Designing a nanobody against a Mesorhizobium ferredoxin subunit

How does a binder grip a surface where acidic and basic side chains lie among hydrophobic ones? Covering a charged group displaces its water, a cost that new interactions must repay. That is the problem posed by this site on the ferredoxin subunit of a non-heme iron oxygenase from an unclassified Mesorhizobium. Every structure and binding outcome here comes from computation, not experiment.

The target, possibly one domain of the protein, is: MANEKWVEAVGITDVPVDDVVRWDHEGLSYAIYRLGGDEFFASSNICTHEHAYLSEGFLEHGVIECPRHSGRFDVRTGDPLGAPVCDAVKIFPVKVENGSVFVQVEG

The starting nanobody is: QVQLQESGGGLVQAGGSLRLSCAASGSISDNDVFTWYRQAPGKQREWVATMIPEDLTYYASSVEGRFTLSRDNAKNTVYLQMNSLKPEDTAVYYCNLYRTGVFYWGQGTQVTVSS

Predicted complex (target, then binder):
């Protein structure tokens, strides 16, 4: 049984187009991504290769590049896109309601 | 609704080659993201390769240098060329398409590499 809940994270205007922002909730750090005008995604903010924040990296074409060792992940799936990373980053469902991005966190 | 059909699997000896095809039921877009995954018996599904917009390609380290993604928009098809095949490449290979918030899956094609 999953203990999932939707949490209001950030406003849609808080995430620049084709960029990423950090959102912290209950001791965990999340990265929230915006692709194009209105697609939003969320992942754990911690690079699986090294303890660096993905939100400090570079986002292009839906690929987030970690700032420390250029590990890359597909923000849609969390897939590790080749060396040096080999483990996926955790993805969380999102939805947009009333101008805010909600993230479905695990309780 | 997009339907994907994989083909090109089969039995091949180690060191051999196969080309997998993933045919889409309609036109494929430059903004489509195509991914190949594979799943060996008793194992979790494993990411193999992804093609994102502008035909940028990424490969798992276990296949890099041996596998190549390509696309033919006129045939609405993405290919995975698999060279220098090894027994550990034995798996069911699945094509996946991401388009505008939706993931589409093919039914898979079996690849068996014998030593």
């Amino acid at each position: 049984m999953a203990n999932e809940k939707w949490v209001e994270a950030v406003g849609i205007t808080d995430v620049p187009v084709d960029d990423v922002v950090r959102w912290d909730h209950e001791g965990l750090s999340y990265a929230i991504y915006r692709l194009g005008g209105d697609e939003f995604f969320a992942s754990s903010n911690i690079c699986t290769h090294e303890h660096a924040y993905l939100s400090e990296g570079f986002l292009e074409h839906g690929v987030i590049e970690c700032p420390r060792h250029s590990g890359r992940f597909d923000v849609r799936t969390g897939d590790p896109l080749g060396a040096p990373v080999c483990d996926a980053v955790k993805i969380f469902p999102v939805k947009v309601e009333n101008g805010s991005v909600f993230v479905q966190v695990e309780g | 609704q997009v339907q994907l059909q994989e083909s090109g699997g089969g039995l091949v000896q180690a060191g051999g080659s196969l080309r997998l095809s993933c045919a889409a039921s309609g036109s494929i877009s430059d903004n489509d993201v195509f991914t190949w995954y594979r799943q060996a018996p008793g194992k979790q599904r494993e990411w193999v390769a992804t093609m994102i917009p502008e035909d940028l390609t990424y490969y798992a380290s276990s296949v890099e240098g041996r596998f190549t993604l390509s696309r033919d928009n006129a045939k609405n098809t993405v290919y995975l060329q698999m060279n220098s095949l090894k027994p550990e490449d034995t798996a069911v290979y699945y094509c996946n398409l991401y388009r505008t918030g939706v993931f589409y899956w093919g039914q898979g094609t079996q690849v068996t590499v014998s030593s």

Numbering is sequential along each chain, with no antibody scheme. The target presents Glu39, Phe41, Val63, Arg72 and Asp74 on strands, and His61, Arg76, Thr77, Asp79, Pro80, Leu81 and Gly82 on loops. All substitutions are in the nanobody. Each variant is built on and compared with the best design so far, and is carried forward only if it improves on it.

What does one extra carbon do in V33I? The nanobody's Val33, in CDR1, rests against the target's Arg76. Predicted affinity falls sharply. The variant cannot be placed reliably on the target, which suggests little spare room beside the arginine.

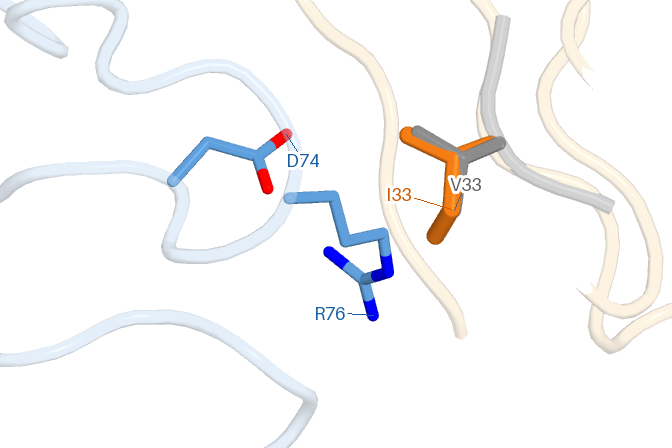
V33I near the target's Asp74 and Arg76, with the old side chain gray, the new one orange and target residues blue. Throughout, dashed lines are the polar contacts of just the one model drawn; only those that persist from model to model count as bonds in the text.

How does T35Y+F103L fare? Thr35 in CDR1 grazes the target's Asp79, while Phe103 in CDR3 lies against its Arg76 and Thr77. Predicted affinity rises, making this the best design so far. Tyr35 hydrogen-bonds to the target's Asp74 and presses against it and Thr77, whereas Leu103 keeps no lasting contact. Tyrosine's reach is a plausible cause, though the pair cannot separate the two effects.

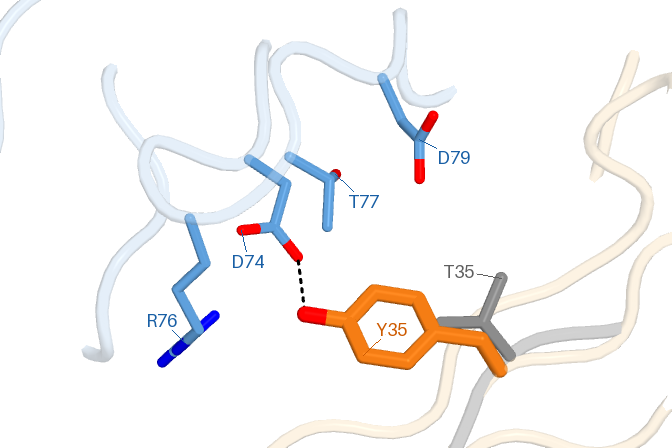
T35Y beside the target's Asp74, Arg76, Thr77 and Asp79.

What follows from I52M, in CDR2? Ile52 only brushes the target's His61, Val63 and Arg76. Predicted affinity falls. Met52 settles against the target's Asp74, where a flexible chain may cover the charge without offering it a good partner.

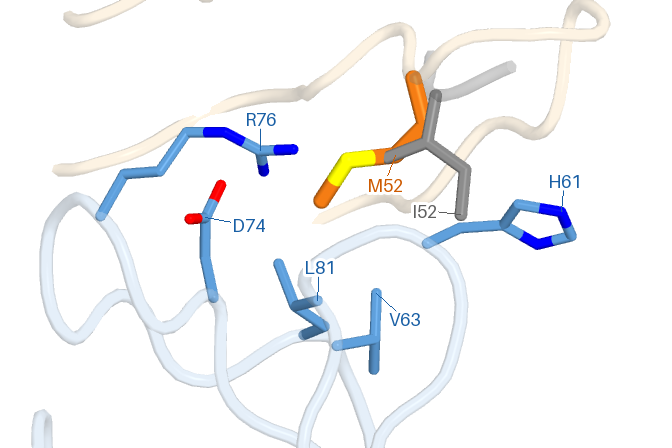
I52M with the target's His61, Val63, Asp74, Arg76 and Leu81.

What about Y35T+G101N? Tyr35 engages the target's Asp74 and Thr77, and the backbone of Gly101 in CDR3 hydrogen-bonds to its Glu39. The fall in predicted affinity is large. Thr35 merely skims the target's Asp79 and Asn101 its Phe41, although the nanobody's Leu56 gains contact with His61. Two hydrogen bonds to acidic groups are gone, and either loss could contribute.

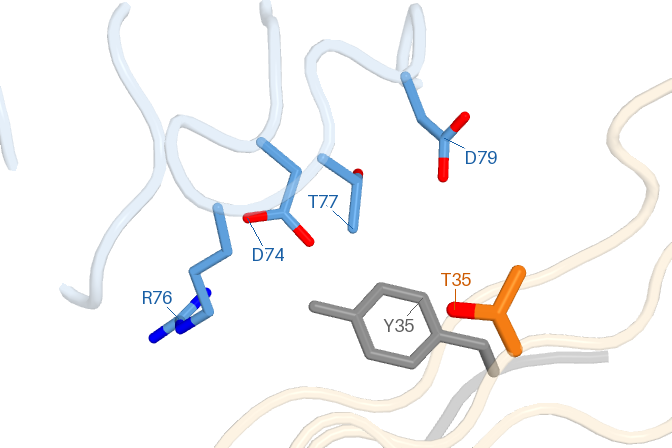
Y35T near the target's Asp74, Arg76, Thr77 and Asp79.

How does a small polar side chain do in I52S? Ile52 makes its light contacts with the target's His61, Val63 and Arg76. Predicted affinity falls steeply, and no dependable binding arrangement emerges. Such faint contacts hardly explain this; the hydrophobic side chain may also support the shape of CDR2.

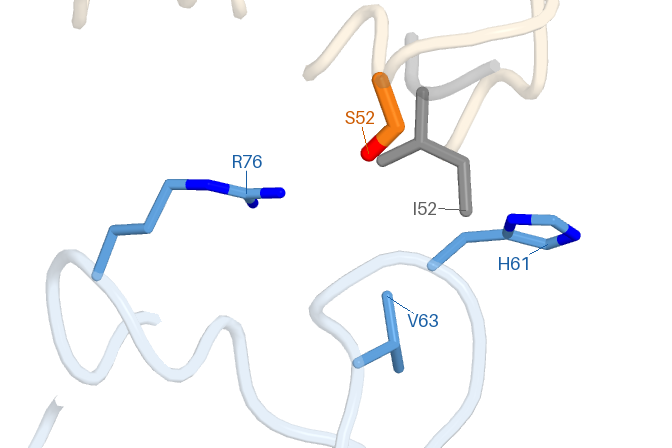
I52S with the target's His61, Val63 and Arg76.

What happens with V33Y+Y35R? Val33 meets the target's Arg76, and Tyr35 its Asp74 and Thr77. Predicted affinity falls a long way, leaving the complex uncertain. Arginine could in principle pair with Asp74, but it would also approach the positive Arg76, and Tyr33 adds bulk. Either might be responsible.

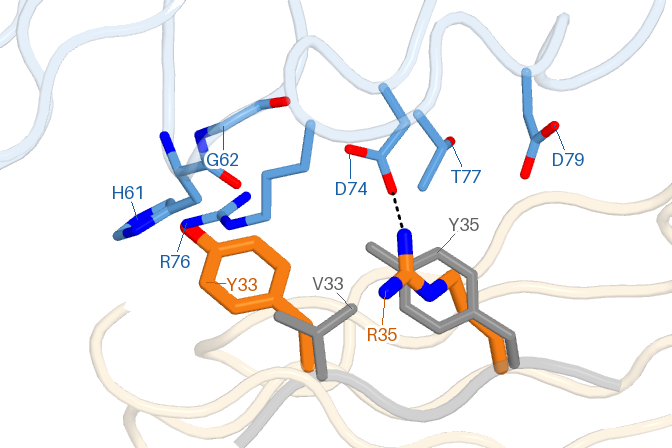
V33Y+Y35R among the target's His61, Asp74, Arg76, Thr77 and Asp79.

Where does L56M+Y59F lead? Both positions are in CDR2, with Leu56 grazing the target's His61 and Tyr59 its Leu81 and Gly82. Predicted affinity holds about level, and neither substitution is kept. Met56 still skims His61 and Phe59 skims Gly82, so these fringe positions seem to contribute little either way.

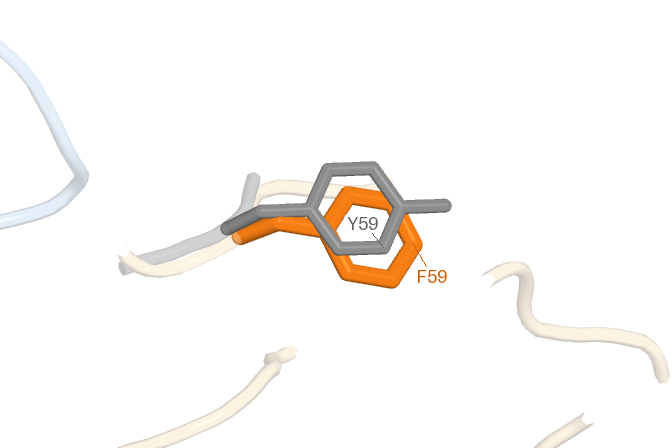
Y59F, with no target residue close enough to draw.

How does a different aromatic ring behave in Y35W? Tyr35 hydrogen-bonds to the target's Asp74 and leans on Thr77. Predicted affinity falls heavily, with no trustworthy placement. Tryptophan is broader and holds its hydrogen-bond donor elsewhere, so it probably cannot reproduce tyrosine's fit.

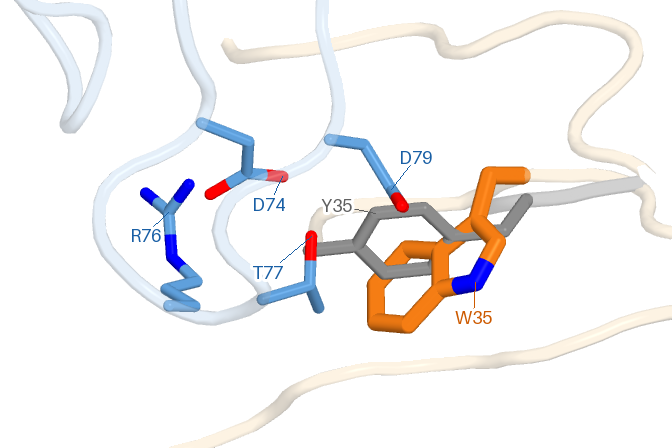
Y35W beside the target's Asp74, Arg76, Thr77 and Asp79.

And what does the same ring do in V33W? Val33 sits against the target's Arg76. Again the fall in predicted affinity is large, and the binding arrangement is unresolved. Tryptophan often stacks well on arginine, but the results with isoleucine, tyrosine and tryptophan are all consistent with a tight space here.

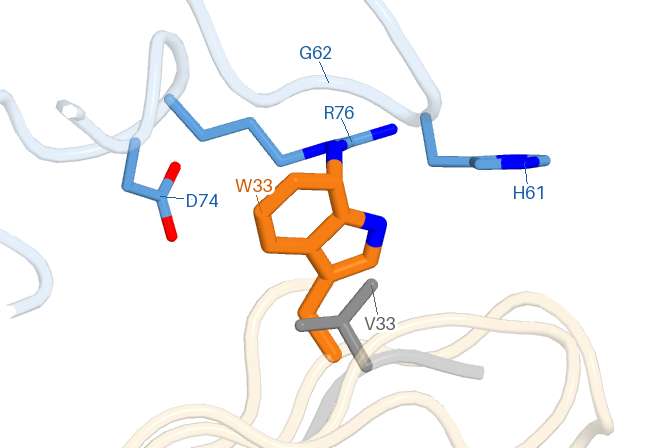
V33W with the target's His61, Gly62, Asp74 and Arg76.

What comes of L103F, which restores the starting residue? Leu103 has no persistent contact with the target. Predicted affinity rises, and this becomes the best design so far. Phe103 again lies against the target's Arg76 and Thr77, its flat ring probably covering them better than leucine can. Only T35Y now differs from the start, which points to Tyr35 as the source of the earlier gain.

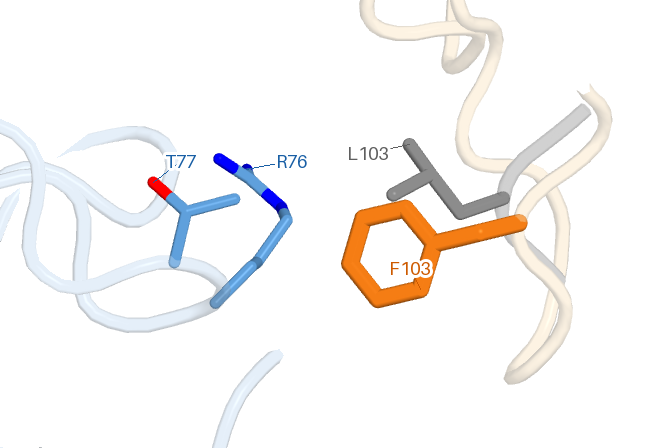
L103F next to the target's Arg76 and Thr77.

What is the effect of Y98M, in CDR3? Tyr98 hydrogen-bonds to the target's Glu39 and nestles against Glu39, Phe41 and Arg76. Predicted affinity falls markedly, and the variant finds no convincing position. Methionine has neither hydroxyl nor ring, so it likely gives up both polar and aromatic interactions.

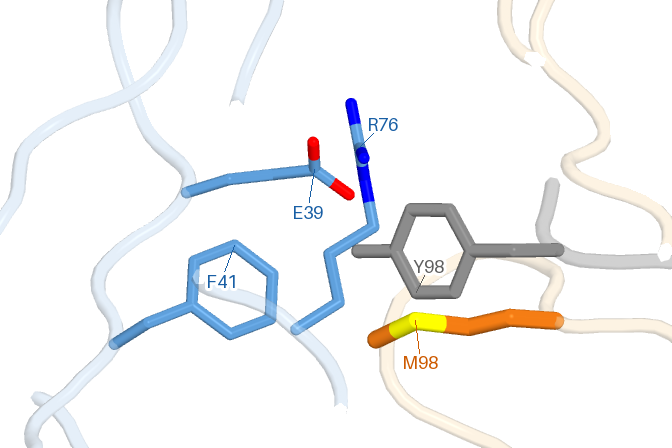
Y98M with the target's Glu39, Phe41 and Arg76.

What about removing a charge next door, with R99Q? Arg99 makes no sustained contact with the target. Predicted affinity is essentially unchanged, so arginine stays. Gln99 makes none either, suggesting that this side chain lies outside the interface.

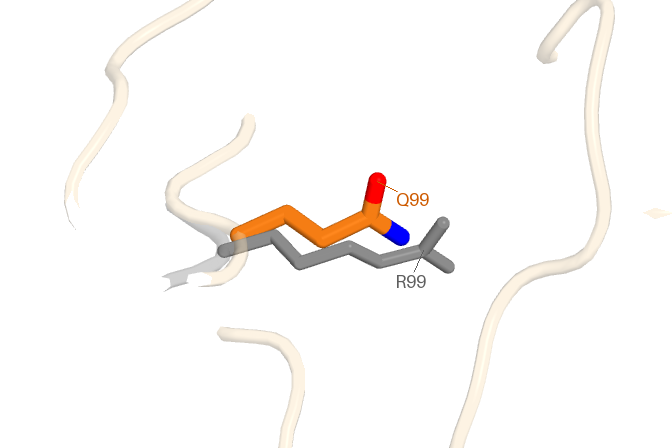
R99Q, with no target residue near enough to be shown.

How do two aromatic exchanges combine in Y35W+F103Y? Tyr35 contacts the target's Asp74 and Thr77, and Phe103 its Arg76 and Thr77. Predicted affinity falls substantially. Trp35 touches Thr77 but loses the Asp74 hydrogen bond, while Tyr103 lies on Arg76 and hydrogen-bonds to its backbone. Y35W alone was already costly, so the worth of Tyr103 remains unknown.

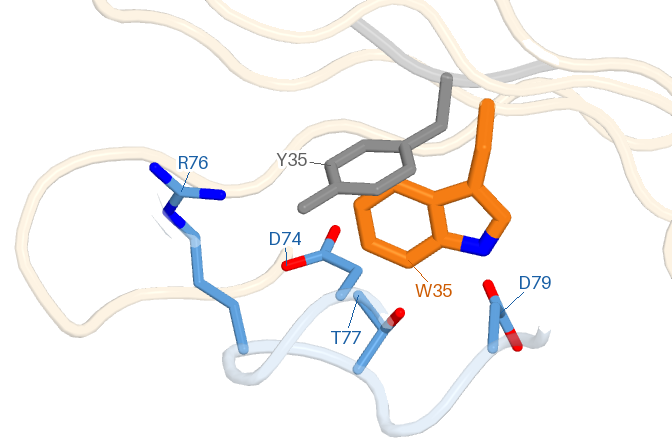
Y35W near the target's Asp74, Arg76, Thr77 and Asp79.

What does T50W+Y58M do to CDR2? Thr50 lightly touches the target's Asp74, Asp79 and Leu81, and Tyr58 rests on its Val63 and Leu81. There is a deep fall in predicted affinity, and no reliable complex. Tryptophan may crowd the site, or methionine may cover the hydrophobic patch less well than a ring.

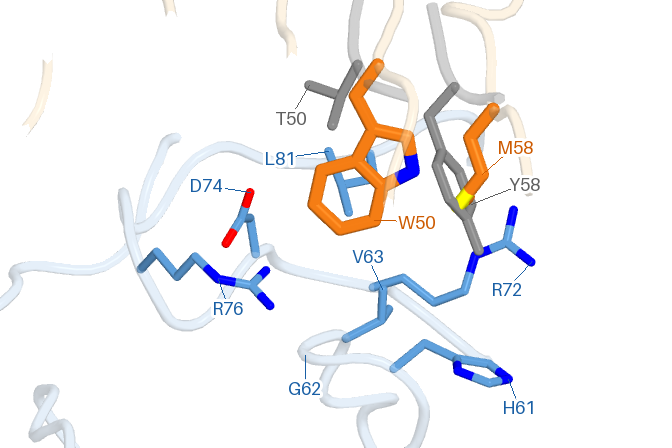
T50W+Y58M among the target's His61, Val63, Arg72, Asp74 and Leu81.

How do two positive charges fare in Y58R+Y98K? Tyr58 covers the target's Val63 and Leu81, and Tyr98 its Glu39, Phe41 and Arg76. Predicted affinity falls sharply, with the placement in doubt. Lysine might pair with Glu39, but two rings disappear and the new charges would lie near the target's Arg72 and Arg76. The cost cannot be divided between them.

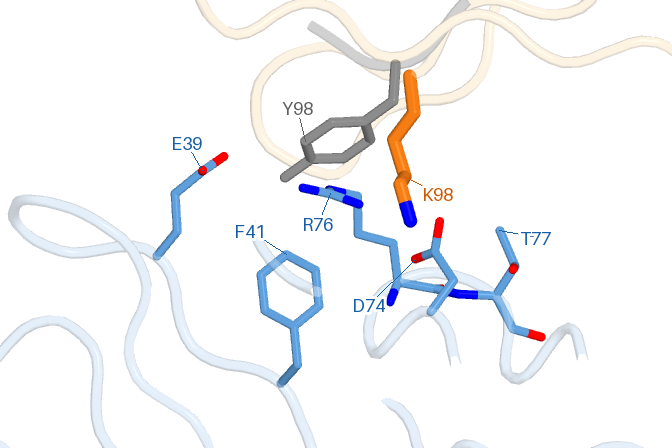
Y98K, laid onto the earlier design's pose, with the target's Glu39, Phe41 and Arg76.

What results from I52V+L56I? Ile52 brushes the target's His61, Val63 and Arg76, and Leu56 brushes His61. Predicted affinity rises, and both substitutions join the best design so far. Val52 now sits against His61, as does the nanobody's Pro53, while Ile56 still only grazes it. A shorter hydrophobic side chain may let CDR2 settle closer, though neither substitution is tested alone.

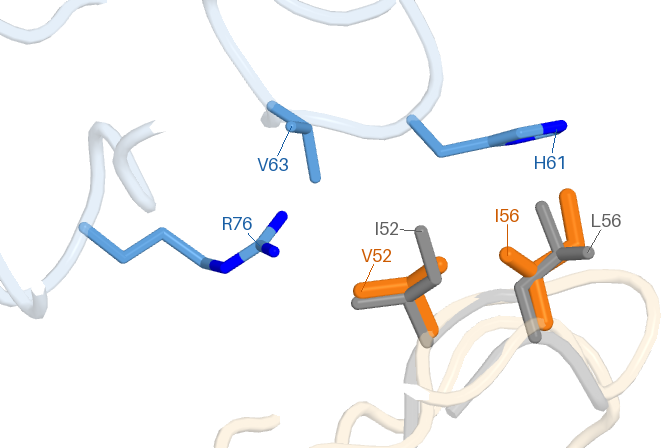
I52V+L56I with the target's His61, Val63 and Arg76.

What does a negative charge bring in F103D? Phe103 lies against the target's Arg76 and Thr77. Predicted affinity falls far, and no credible arrangement appears. A salt bridge to Arg76 is conceivable, but as with leucine, losing the ring's broad surface seems costly.

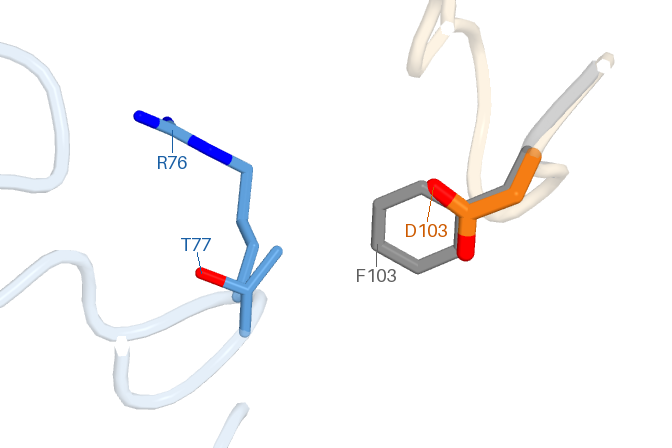
F103D, laid onto the earlier design's pose, beside the target's Arg76 and Thr77.

What if both positions stay aromatic, as in Y58F+F103H? Tyr58 now contacts the target's Val63, Arg72 and Leu81, and Phe103 its Arg76 and Thr77. Predicted affinity falls steeply, and the complex is poorly defined. Histidine's smaller, more polar ring may suit Arg76 less well, or the hydroxyl of Tyr58 may matter in a way the contacts do not show.

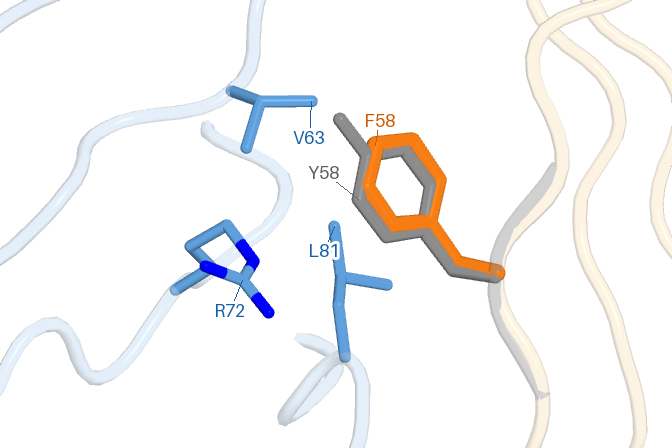
Y58F, laid onto the earlier design's pose, with the target's Val63, Arg72 and Leu81.

How does a pair of opposite charges do in T50R+Y58D? Thr50 skims the target's Asp74 and Leu81, and Tyr58 lies on its Val63, Arg72 and Leu81. The result is a large fall in predicted affinity. Arg50 forms a salt bridge with the target's Asp74 and hydrogen-bonds to the His61 backbone, but comes close to the positive Arg76. Asp58 forms a salt bridge with Arg72. The nanobody's Val52, Pro53 and Glu54 lose contact with His61, although Ile56 gains it. Repulsion and lost packing probably outweigh the new bridges.

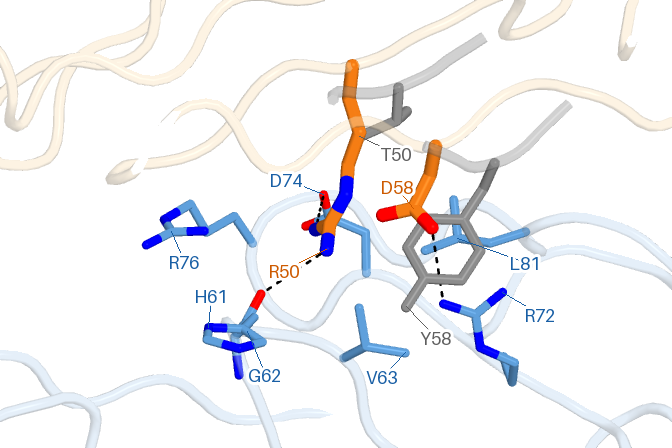
T50R+Y58D among the target's His61, Val63, Arg72, Asp74, Arg76 and Leu81.

The best design overall carries T35Y+I52V+L56I. Its modelled interface is confident, and its predicted affinity is far above that of the start.

Its sequence is: QVQLQESGGGLVQAGGSLRLSCAASGSISDNDVFYWYRQAPGKQREWVATMVPEDITYYASSVEGRFTLSRDNAKNTVYLQMNSLKPEDTAVYYCNLYRTGVFYWGQGTQVTVSS

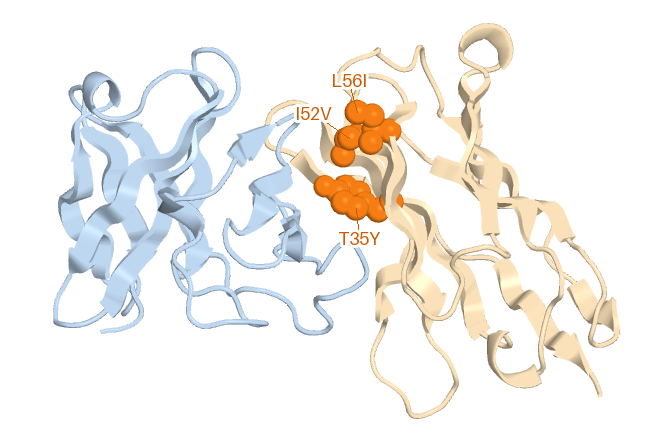
The final complex, with the target pale blue, the nanobody pale orange and side chains that differ from the start as orange spheres.

What, then, does this target want? The predictions favor uncharged aromatic side chains that cover its charged surface and supply well-placed hydrogen bonds. The nanobody's Tyr35 bonds to the target's Asp74 and, in the final model, Arg76. Tyr98 bonds to Glu39, as does the backbone of Gly101, and also lies against Phe41 and Arg76. Phe103 covers Arg76 and Thr77, and Tyr58 covers Val63, Arg72 and Leu81. Framework residues Tyr37 and Trp47, never varied, hold the target's loop from Asp79 to Leu81.

Between these rings, the predictions favor compact hydrophobic residues: valine at 33 against the target's Arg76, and valine at 52, alongside Ile56, with the nanobody's Pro53 and Glu54 meeting His61. Positions 56, 59 and 99 appear tolerant of the mild changes tried. The things to avoid are extra bulk at 33, tryptophan at 35, methionine or serine at 52, and trading an interface ring for a charge, even where a salt bridge can form.